# Editing an antibody Fv against a GNAT family acetyltransferase

The target is a bacterial GNAT family acetyltransferase.

Target sequence: MADITYRTMQAADIPAALALWRTIPGLALDAADEPAALAAFLARNPGLSDIALADGAIIATLLCGEDGRRATFYHLAVAADWRGQGIARQLLARAEDRLRARGILKMRLLVLGDNALGNAYWPKQGWRQQSELNYYSKSLI

Starting Fv, numbered sequentially along each chain: VH: QVQLVQSGAEVKKPGASVKVSCKAFGYTYTGADIHWVRQAPGQGLEWVGWINFVLGITNYAQKFQGRVTMTRDTSISTAYMELSRLRSDDTAVYYCARVSVDGPPLDIWGQGTMVTVSS VL: DIQMTQSPSSVSASVGDRVTIACRASESIFNALNWYQQRPGKAPQLLIYAADRLESGVPSRFSGSGSGTDFTLTINSLQPEDFATYYCQQLLYWPLTFGGGTKLEIK

Predicted structure:
Amino acid sequence: MADITYRTMQAADIPAALALWRTIPGLALDAADEPAALAAFLARNPGLSDIALADGAIIATLLCGEDGRRATFYHLAVAADWRGQGIARQLLARAEDRLRARGILKMRLLVLGDNALGNAYWPKQGWRQQSELNYYSKSLI
Amino acid sequence: QVQLVQSGAEVKKPGASVKVSCKAFGYTYTGADIHWVRQAPGQGLEWVGWINFVLGITNYAQKFQGRVTMTRDTSISTAYMELSRLRSDDTAVYYCARVSVDGPPLDIWGQGTMVTVSS
Amino acid sequence: DIQMTQSPSSVSASVGDRVTIACRASESIFNALNWYQQRPGKAPQLLIYAADRLESGVPSRFSGSGSGTDFTLTINSLQPEDFATYYCQQLLYWPLTFGGGTKLEIK
Repeated sequence: MADITYRTMQAADIPAALALWRTIPGLALDAADEPAALAAFLARNPGLSDIALADGAIIATLLCGEDGRRATFYHLAVAADWRGQGIARQLLARAEDRLRARGILKMRLLVLGDNALGNAYWPKQGWRQQSELNYYSKSLI
Repeated sequence: QVQLVQSGAEVKKPGASVKVSCKAFGYTYTGADIHWVRQAPGQGLEWVGWINFVLGITNYAQKFQGRVTMTRDTSISTAYMELSRLRSDDTAVYYCARVSVDGPPLDIWGQGTMVTVSS
Repeated sequence: DIQMTQSPSSVSASVGDRVTIACRASESIFNALNWYQQRPGKAPQLLIYAADRLESGVPSRFSGSGSGTDFTLTINSLQPEDFATYYCQQLLYWPLTFGGGTKLEIK
């Protein structure tokens, strides 16, 4: 039986995390997920992002950043064979503890509209959909 | 005390294949991400590829793509690297190295397996 | 691929000397850099990870510094067991790549 451990993501973990993400259906990678961009993200947000390891093999991730006002999560990903074991909940609990210690009062994430599982999961975890807001983006490239 | 023990030296002819094993031993060992690295005599270190021991996901250096296969048997805590269509310039010591749960990446290396390819 | 350039390729030094080995990456690898010691006929042994963190059991006379593209391994007060070949390695990009090595020889 494999033991599951959790630790903060380091720059050296990025290639293995990318390999995991490429196996996750519906997880889109873009320029922000190039290794240098991810390393810069980790450097700006030290100690906030995590990986889960089954006996030393990466099986799950959570990226977390904060800007002094709110935190944002990205790439909460759990390998298919390891879902339903509380790994996502543990990753979130670890991130919440760190964010509280930093004085961050609110955390947020985005879920694709057609992601039925995600849109069912988050309300059950006590998250509120912000239906009164519109999300806008504009590329700087 | 995690230890990686590799299979013994191999002598092969050009065109053959070799399969090197890497067995993990330890008080609580089960599996870990494994990198394979080789070193030709008198030369530096060259990455061959990686396998996620639990998930079986792999990534190979481009120069070995199509000739290398990395697999594992979780029931015996063993990773394998098979290199086919051997050439004389594949003569090298082949190492496995692991990514540690509690330690830095590539902190534990196997003893190495010498593969000699000669006609 | 990320090219790792080590210098010098060899160094002659005496016991008690201070030695500095340089490693340059062809583009930023942030702090994703390991240093290894390799004695003849043996597997590499990890000395430094994350550019400046000392591996457990490694003597404190070893230290690492740098980030981005330029990195340094320093050995203070060389001991007889330190005469070996040293490699740097970047871990941000696959394929993982190593420096060409620095052979440290007794003078």

All structures and outcomes here come from computation, not from experiment.

## Variant 1

The edits are heavy V54N, I57L and V101A, and light F30W. Heavy Val54 rests on target Ala54, Ala57 and Trp82, heavy Ile57 meets target Thr23, and heavy Val101 only grazes the surface. Light Phe30 covers target Ala36, Ala39 and Ala40.

Judged against the starting design, these edits greatly diminish predicted binding. No reliable pose emerges. A polar asparagine may suit its nonpolar patch poorly, or tryptophan may crowd the target helix.

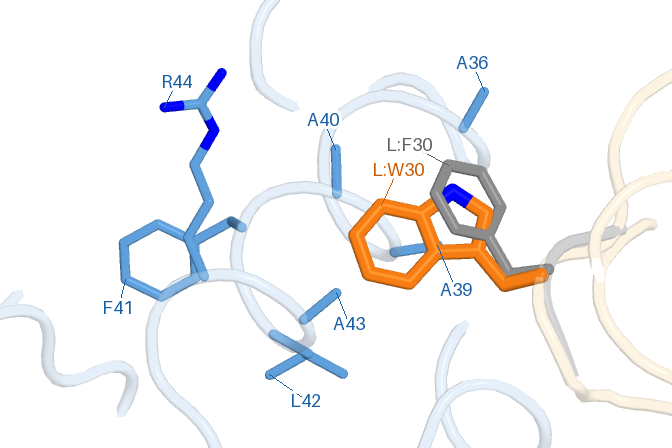
Light F30W overlaid on the earlier pose near target Ala36, Ala39 and Ala40, with the old side chain gray, the new one orange and target residues blue. In every panel, a dashed line is a polar contact in that particular model; the discussion ignores those that don't recur across predictions.

## Variant 2

Heavy A32T comes with heavy S100E. In CDR-H1, Ala32 forms a backbone-to-backbone hydrogen bond with target Asp55 and touches target Gly56. Heavy Ser100 has no stable contact.

The variant loses predicted affinity. Heavy Thr32 still meets target Gly56 but drops the hydrogen bond, while heavy Glu100 finds no steady partner. The branched threonine probably holds the two backbones apart.

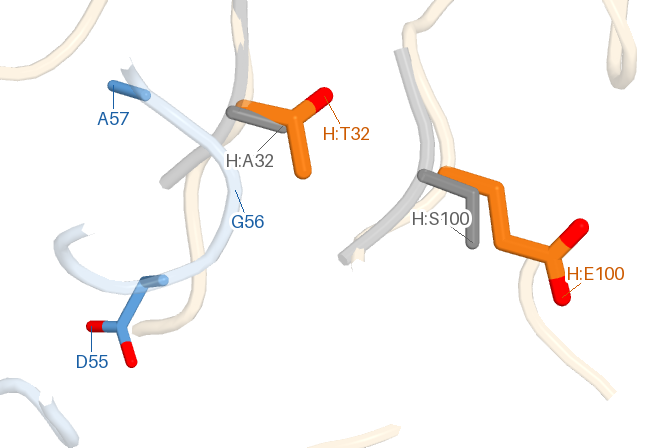
Heavy A32T and S100E, with target Asp55, Gly56 and Ala57.

## Variant 3

Heavy A32L changes the same alanine beside target Asp55 and Gly56. Light L91I replaces a CDR-L3 leucine lying against target Ala12.

Modelled binding after these edits is much weaker, and the Fv cannot be placed with confidence. Like threonine, leucine may be too large at heavy position 32, though the light edit could also contribute.

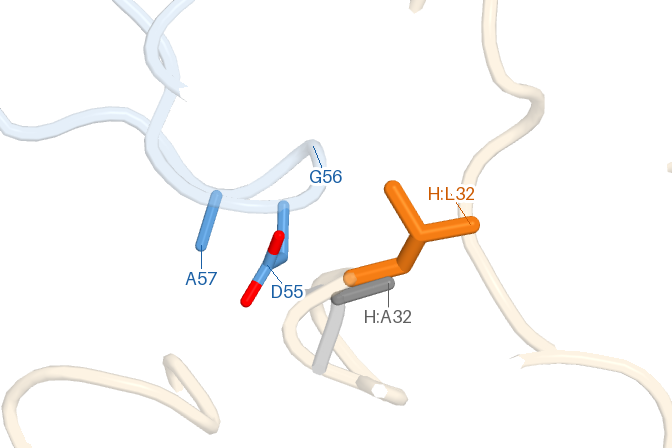
Heavy A32L, with target Asp55, Gly56 and Ala57.

## Variant 4

The edits are light A32I and W94V. Light Ala32 touches target Ala11, and light Trp94 spreads over Pro15, Ala16 and Ala19 of the same target helix.

In this mutant, predicted target binding is sharply diminished. With no dependable pose, the cause is uncertain: valine cannot cover the area of an indole ring, and isoleucine may not fit where alanine does.

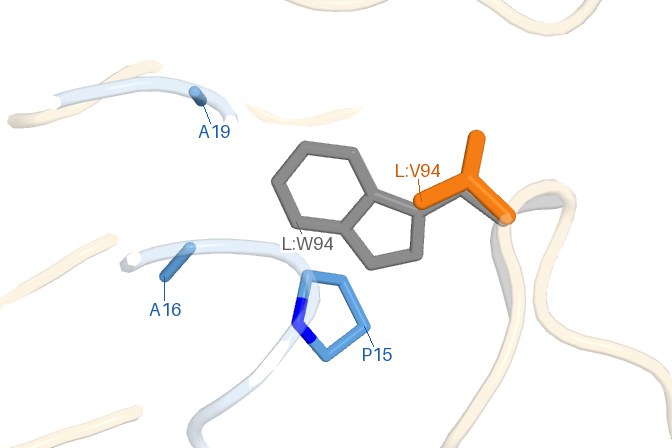
Light W94V overlaid on the earlier pose, with target Pro15, Ala16 and Ala19.

## Variant 5

Heavy G31R and light A32R introduce arginines. Heavy Gly31 skims the target turn from Ala54 to Ala57, while light Ala32 sits against target Ala11.

Compared with the current lead, still the starting design, the pair confers far poorer computed binding. No credible complex forms. Long, charged side chains plausibly lack room at one or both sites.

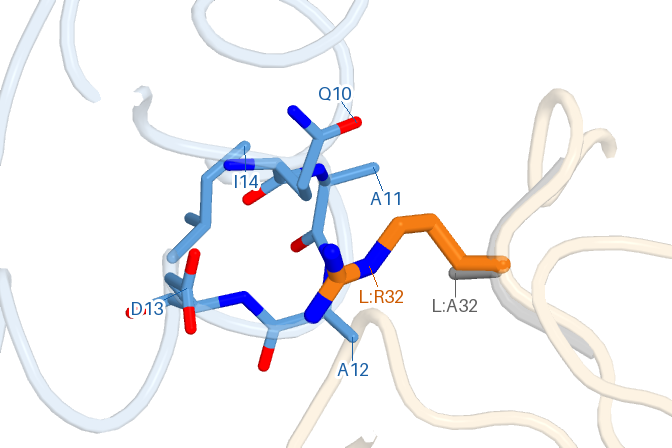
Light A32R overlaid on the earlier pose, with target Gln10 through Ile14.

## Variant 6

This variant combines heavy L55F, V99S and V101A with light F30W. Heavy Leu55 contacts target Ile59 and Ala79, both valines brush target Arg7 and Gly56, and light Phe30 lies on target Ala36, Ala39 and Ala40.

The variant is predicted to lose a great deal of affinity, and its pose is unresolved. The enlarged side chains may overfill their sites. Light F30W and heavy A101 both recur from variant 1, which casts suspicion on them without isolating either.

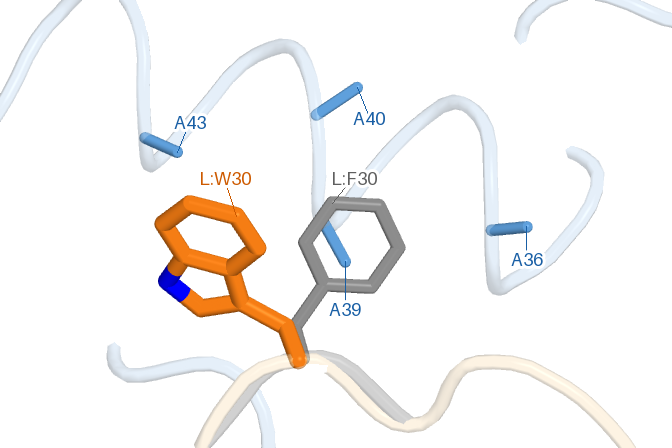
Light F30W overlaid on the earlier pose, with target Ala36, Ala39, Ala40 and Ala43.

## Variant 7

The edits are heavy F53M and G103A. Phe53 in CDR-H2 just reaches target Ala57, and Gly103 in CDR-H3 has no lasting contact.

Predicted binding after these edits is stronger, and the variant becomes the current lead. Heavy Met53 holds no contact, heavy Ala103 grazes target Arg7, and heavy Val101 gains a backbone hydrogen bond to that arginine. Alanine is less flexible than glycine and may steady the loop in a bonding shape, although the edits are not tested separately.

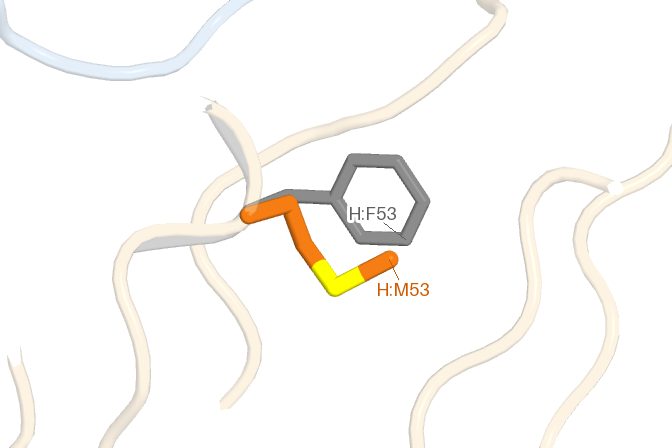
Heavy F53M, with no target residue near enough to draw.

## Variant 8

Heavy Y29S and A32G both fall in CDR-H1. In the current lead, heavy Tyr29 leans on target Asp55, while heavy Ala32 now only skims target Asp55, Gly56 and Ala57.

This mutant shows enhanced computed binding, and both edits carry forward. Heavy Ser29 makes no steady contact, but heavy Gly32 restores the backbone hydrogen bond with target Asp55. Having no side chain probably lets the backbones approach, consistent with the threonine and leucine results.

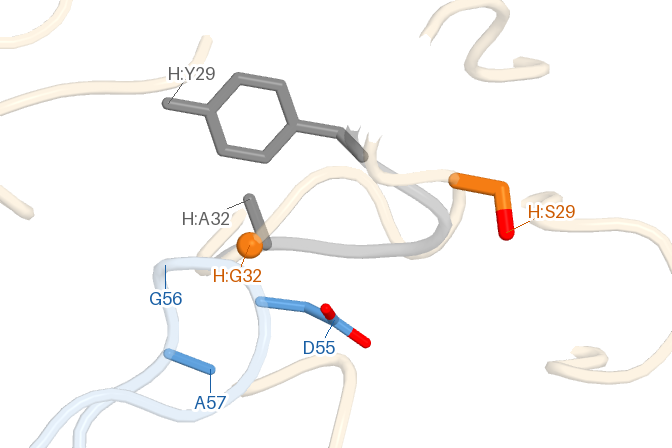
Heavy A32G and Y29S, with target Asp55, Gly56 and Ala57.

## Variant 9

The edits are heavy V54A, V101P and P105K, and light E55Q. Heavy Val54 contacts target Ala54, Ala57 and Trp82, and the backbone of heavy Val101 bonds to target Arg7. Neither heavy Pro105 nor light Glu55 steadily engages the target.

Judged against the current lead, the set improves predicted binding, and all four edits are kept. Heavy Pro101 retains the hydrogen bond, heavy Ala54 touches its patch only lightly, and the other two positions remain without partners. Proline may stiffen CDR-H3 usefully, but the contacts do not explain the gain.

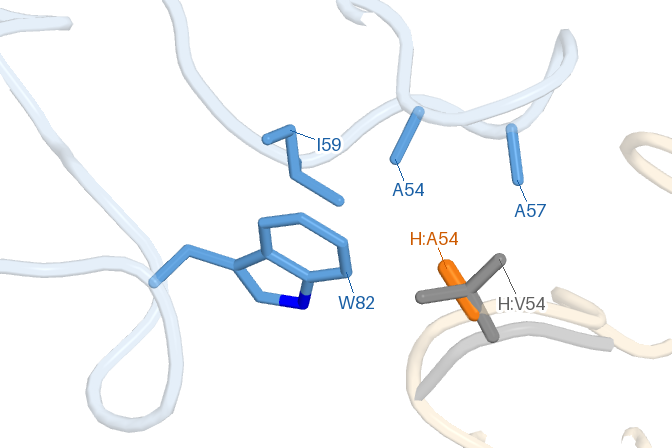
Heavy V54A, with target Ala54, Ala57, Ile59 and Trp82.

## Variant 10

Heavy S29Y and light Q55E restore two starting residues. Heavy Ser29 now brushes target Asp55, and light Gln55 has no stable contact.

The variant roughly keeps its predicted affinity, and the current lead stands. Neither restored residue holds a contact. This suggests that the gain in variant 8 owes more to heavy Gly32 than to heavy Ser29.

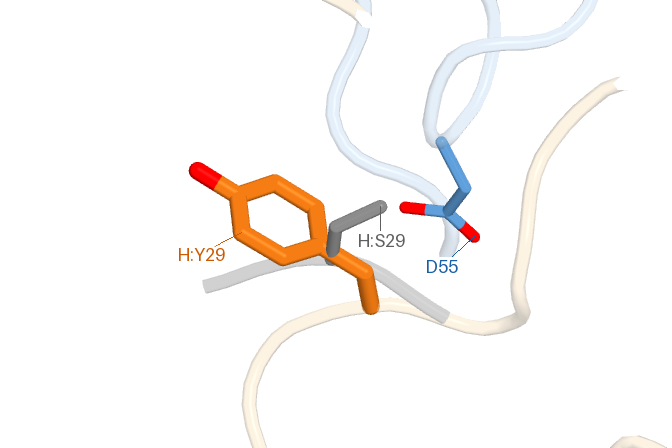
Heavy S29Y, with target Asp55.

## Variant 11

Heavy N52W joins light A32E, L91I and W94F. Heavy Asn52 hydrogen bonds to the backbone of target Ile58. Light Ala32 meets target Ala11 and Ala12, light Leu91 meets target Ala12, and light Trp94 covers target Pro15, Ala16 and Ala19.

Binding after these edits is expected to be far weaker, with no trustworthy pose. Tryptophan is unlikely to reproduce the asparagine's bond. Every larger residue tried at light position 32 also accompanies a steep drop, though always alongside other edits.

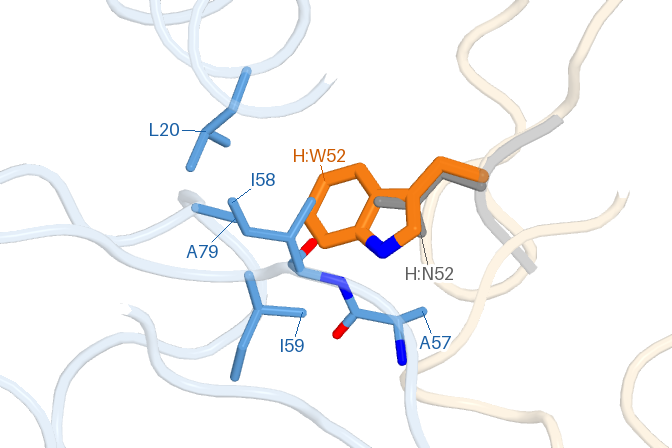
Heavy N52W overlaid on the earlier pose, with target Leu20, Ala57, Ile58, Ile59 and Ala79.

## Variant 12

The edits are heavy T30K and P104Y. Heavy Thr30 touches and hydrogen bonds to target Asp55, and heavy Pro104 rests on target Gln10, Ala12 and Asp13.

In this mutant, modelled binding is about preserved, so the current lead stays. Heavy Lys30 touches target Asp55 without the bond, and heavy Tyr104 contacts target Ala12, Asp13 and Ala16. Both positions may be tolerant, or a loss and a gain may cancel.

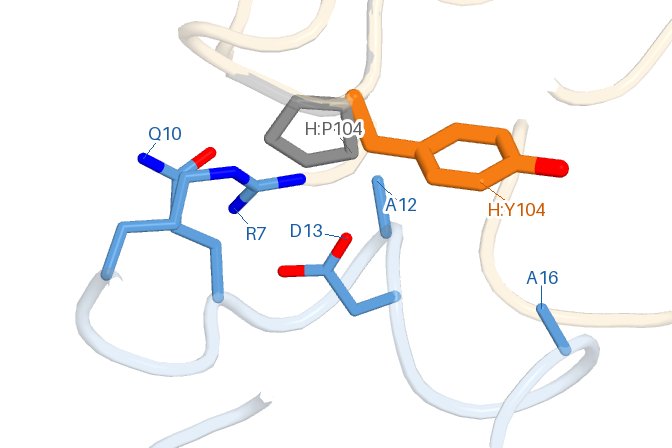
Heavy P104Y, with target Arg7, Gln10, Ala12, Asp13 and Ala16.

## Variant 13

Heavy W50F and light F30I change two aromatic residues. Heavy Trp50 lies on target Ala16 and Ala19, and light Phe30 on target Ala36, Ala39 and Ala40.

Relative to the current lead, the pair diminishes predicted binding. Heavy Phe50 keeps only target Ala19, and light Ile30 only target Ala39. Light Trp94 leaves target Ala16 and Ala19 but bonds to the backbone of target Pro15, while heavy Ile57 gains target Leu20. These additions apparently cannot replace broad ring coverage of the alanine-rich helices.

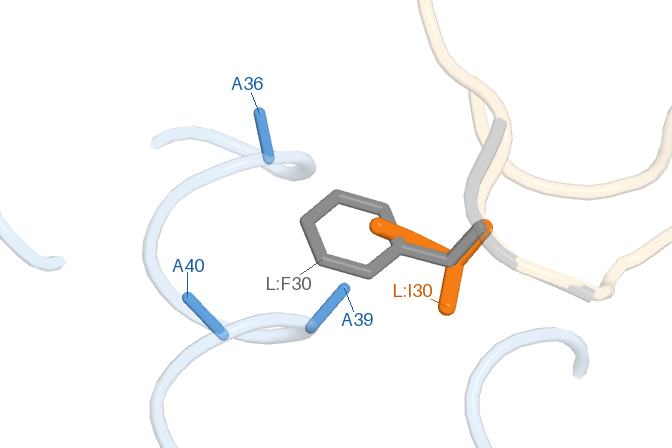
Light F30I, with target Ala36, Ala39 and Ala40.

## Variant 14

The edits are heavy I57H and light Y93L. Heavy Ile57 contacts target Thr23, and light Tyr93 sits against target Pro35.

The variant loses much of its predicted affinity. Neither new residue holds a contact, and light Leu92 comes away from target Ala11, Ile14 and Ala39. Losing the aliphatic contact, the ring against proline, or both may unseat the wider interface.

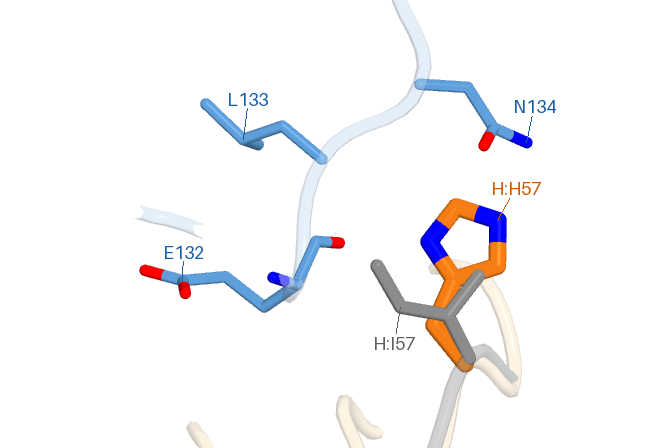
Heavy I57H, with the earlier binder overlaid on the new pose near target Glu132, Leu133 and Asn134.

## The final design and what the target wants

Variant 9 is the best design, with far better predicted binding than the start and a confidently modelled interface. It carries heavy Y29S, A32G, F53M, V54A, V101P, G103A and P105K, and light E55Q.

Final sequence: VH: QVQLVQSGAEVKKPGASVKVSCKAFGYTSTGGDIHWVRQAPGQGLEWVGWINMALGITNYAQKFQGRVTMTRDTSISTAYMELSRLRSDDTAVYYCARVSPDAPKLDIWGQGTMVTVSS VL: DIQMTQSPSSVSASVGDRVTIACRASESIFNALNWYQQRPGKAPQLLIYAADRLQSGVPSRFSGSGSGTDFTLTINSLQPEDFATYYCQQLLYWPLTFGGGTKLEIK

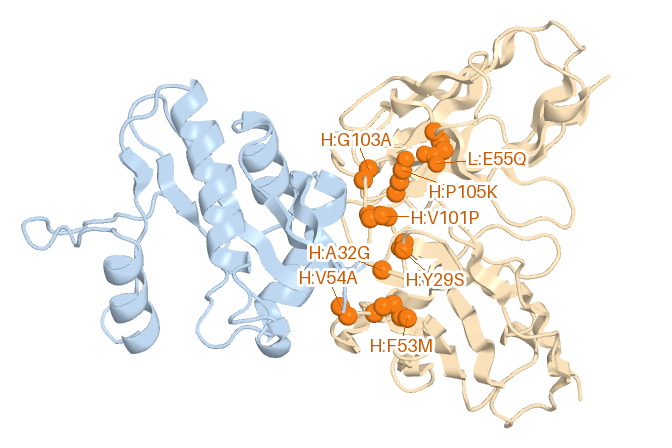
The final complex, with the target pale blue, the binder pale orange and side chains that differ from the start as orange spheres.

The predictions favor broad nonpolar side chains over the target's alanine-rich helices, whose short methyl groups leave room for rings to lie close. Heavy Trp50 and light Phe30, Tyr93 and Trp94 provide the rings, supported by heavy Leu55 and Ile57 and light Leu91 and Leu92.

Along the target's strands and turn, they favor hydrogen bonds involving backbone: heavy Gly32 to target Asp55, heavy Asn52 to target Ile58, and heavy Pro101 to target Arg7. Close approaches appear to need small residues, glycine at heavy position 32 and alanine at light position 32. Heavy Thr30 and Pro104 also make contact but seem more tolerant.

The predictions argue against bulk at either position 32, shrinking the interface aromatics, and tryptophan at light position 30 or heavy position 52. Because every variant combines edits, each of these preferences remains an inference.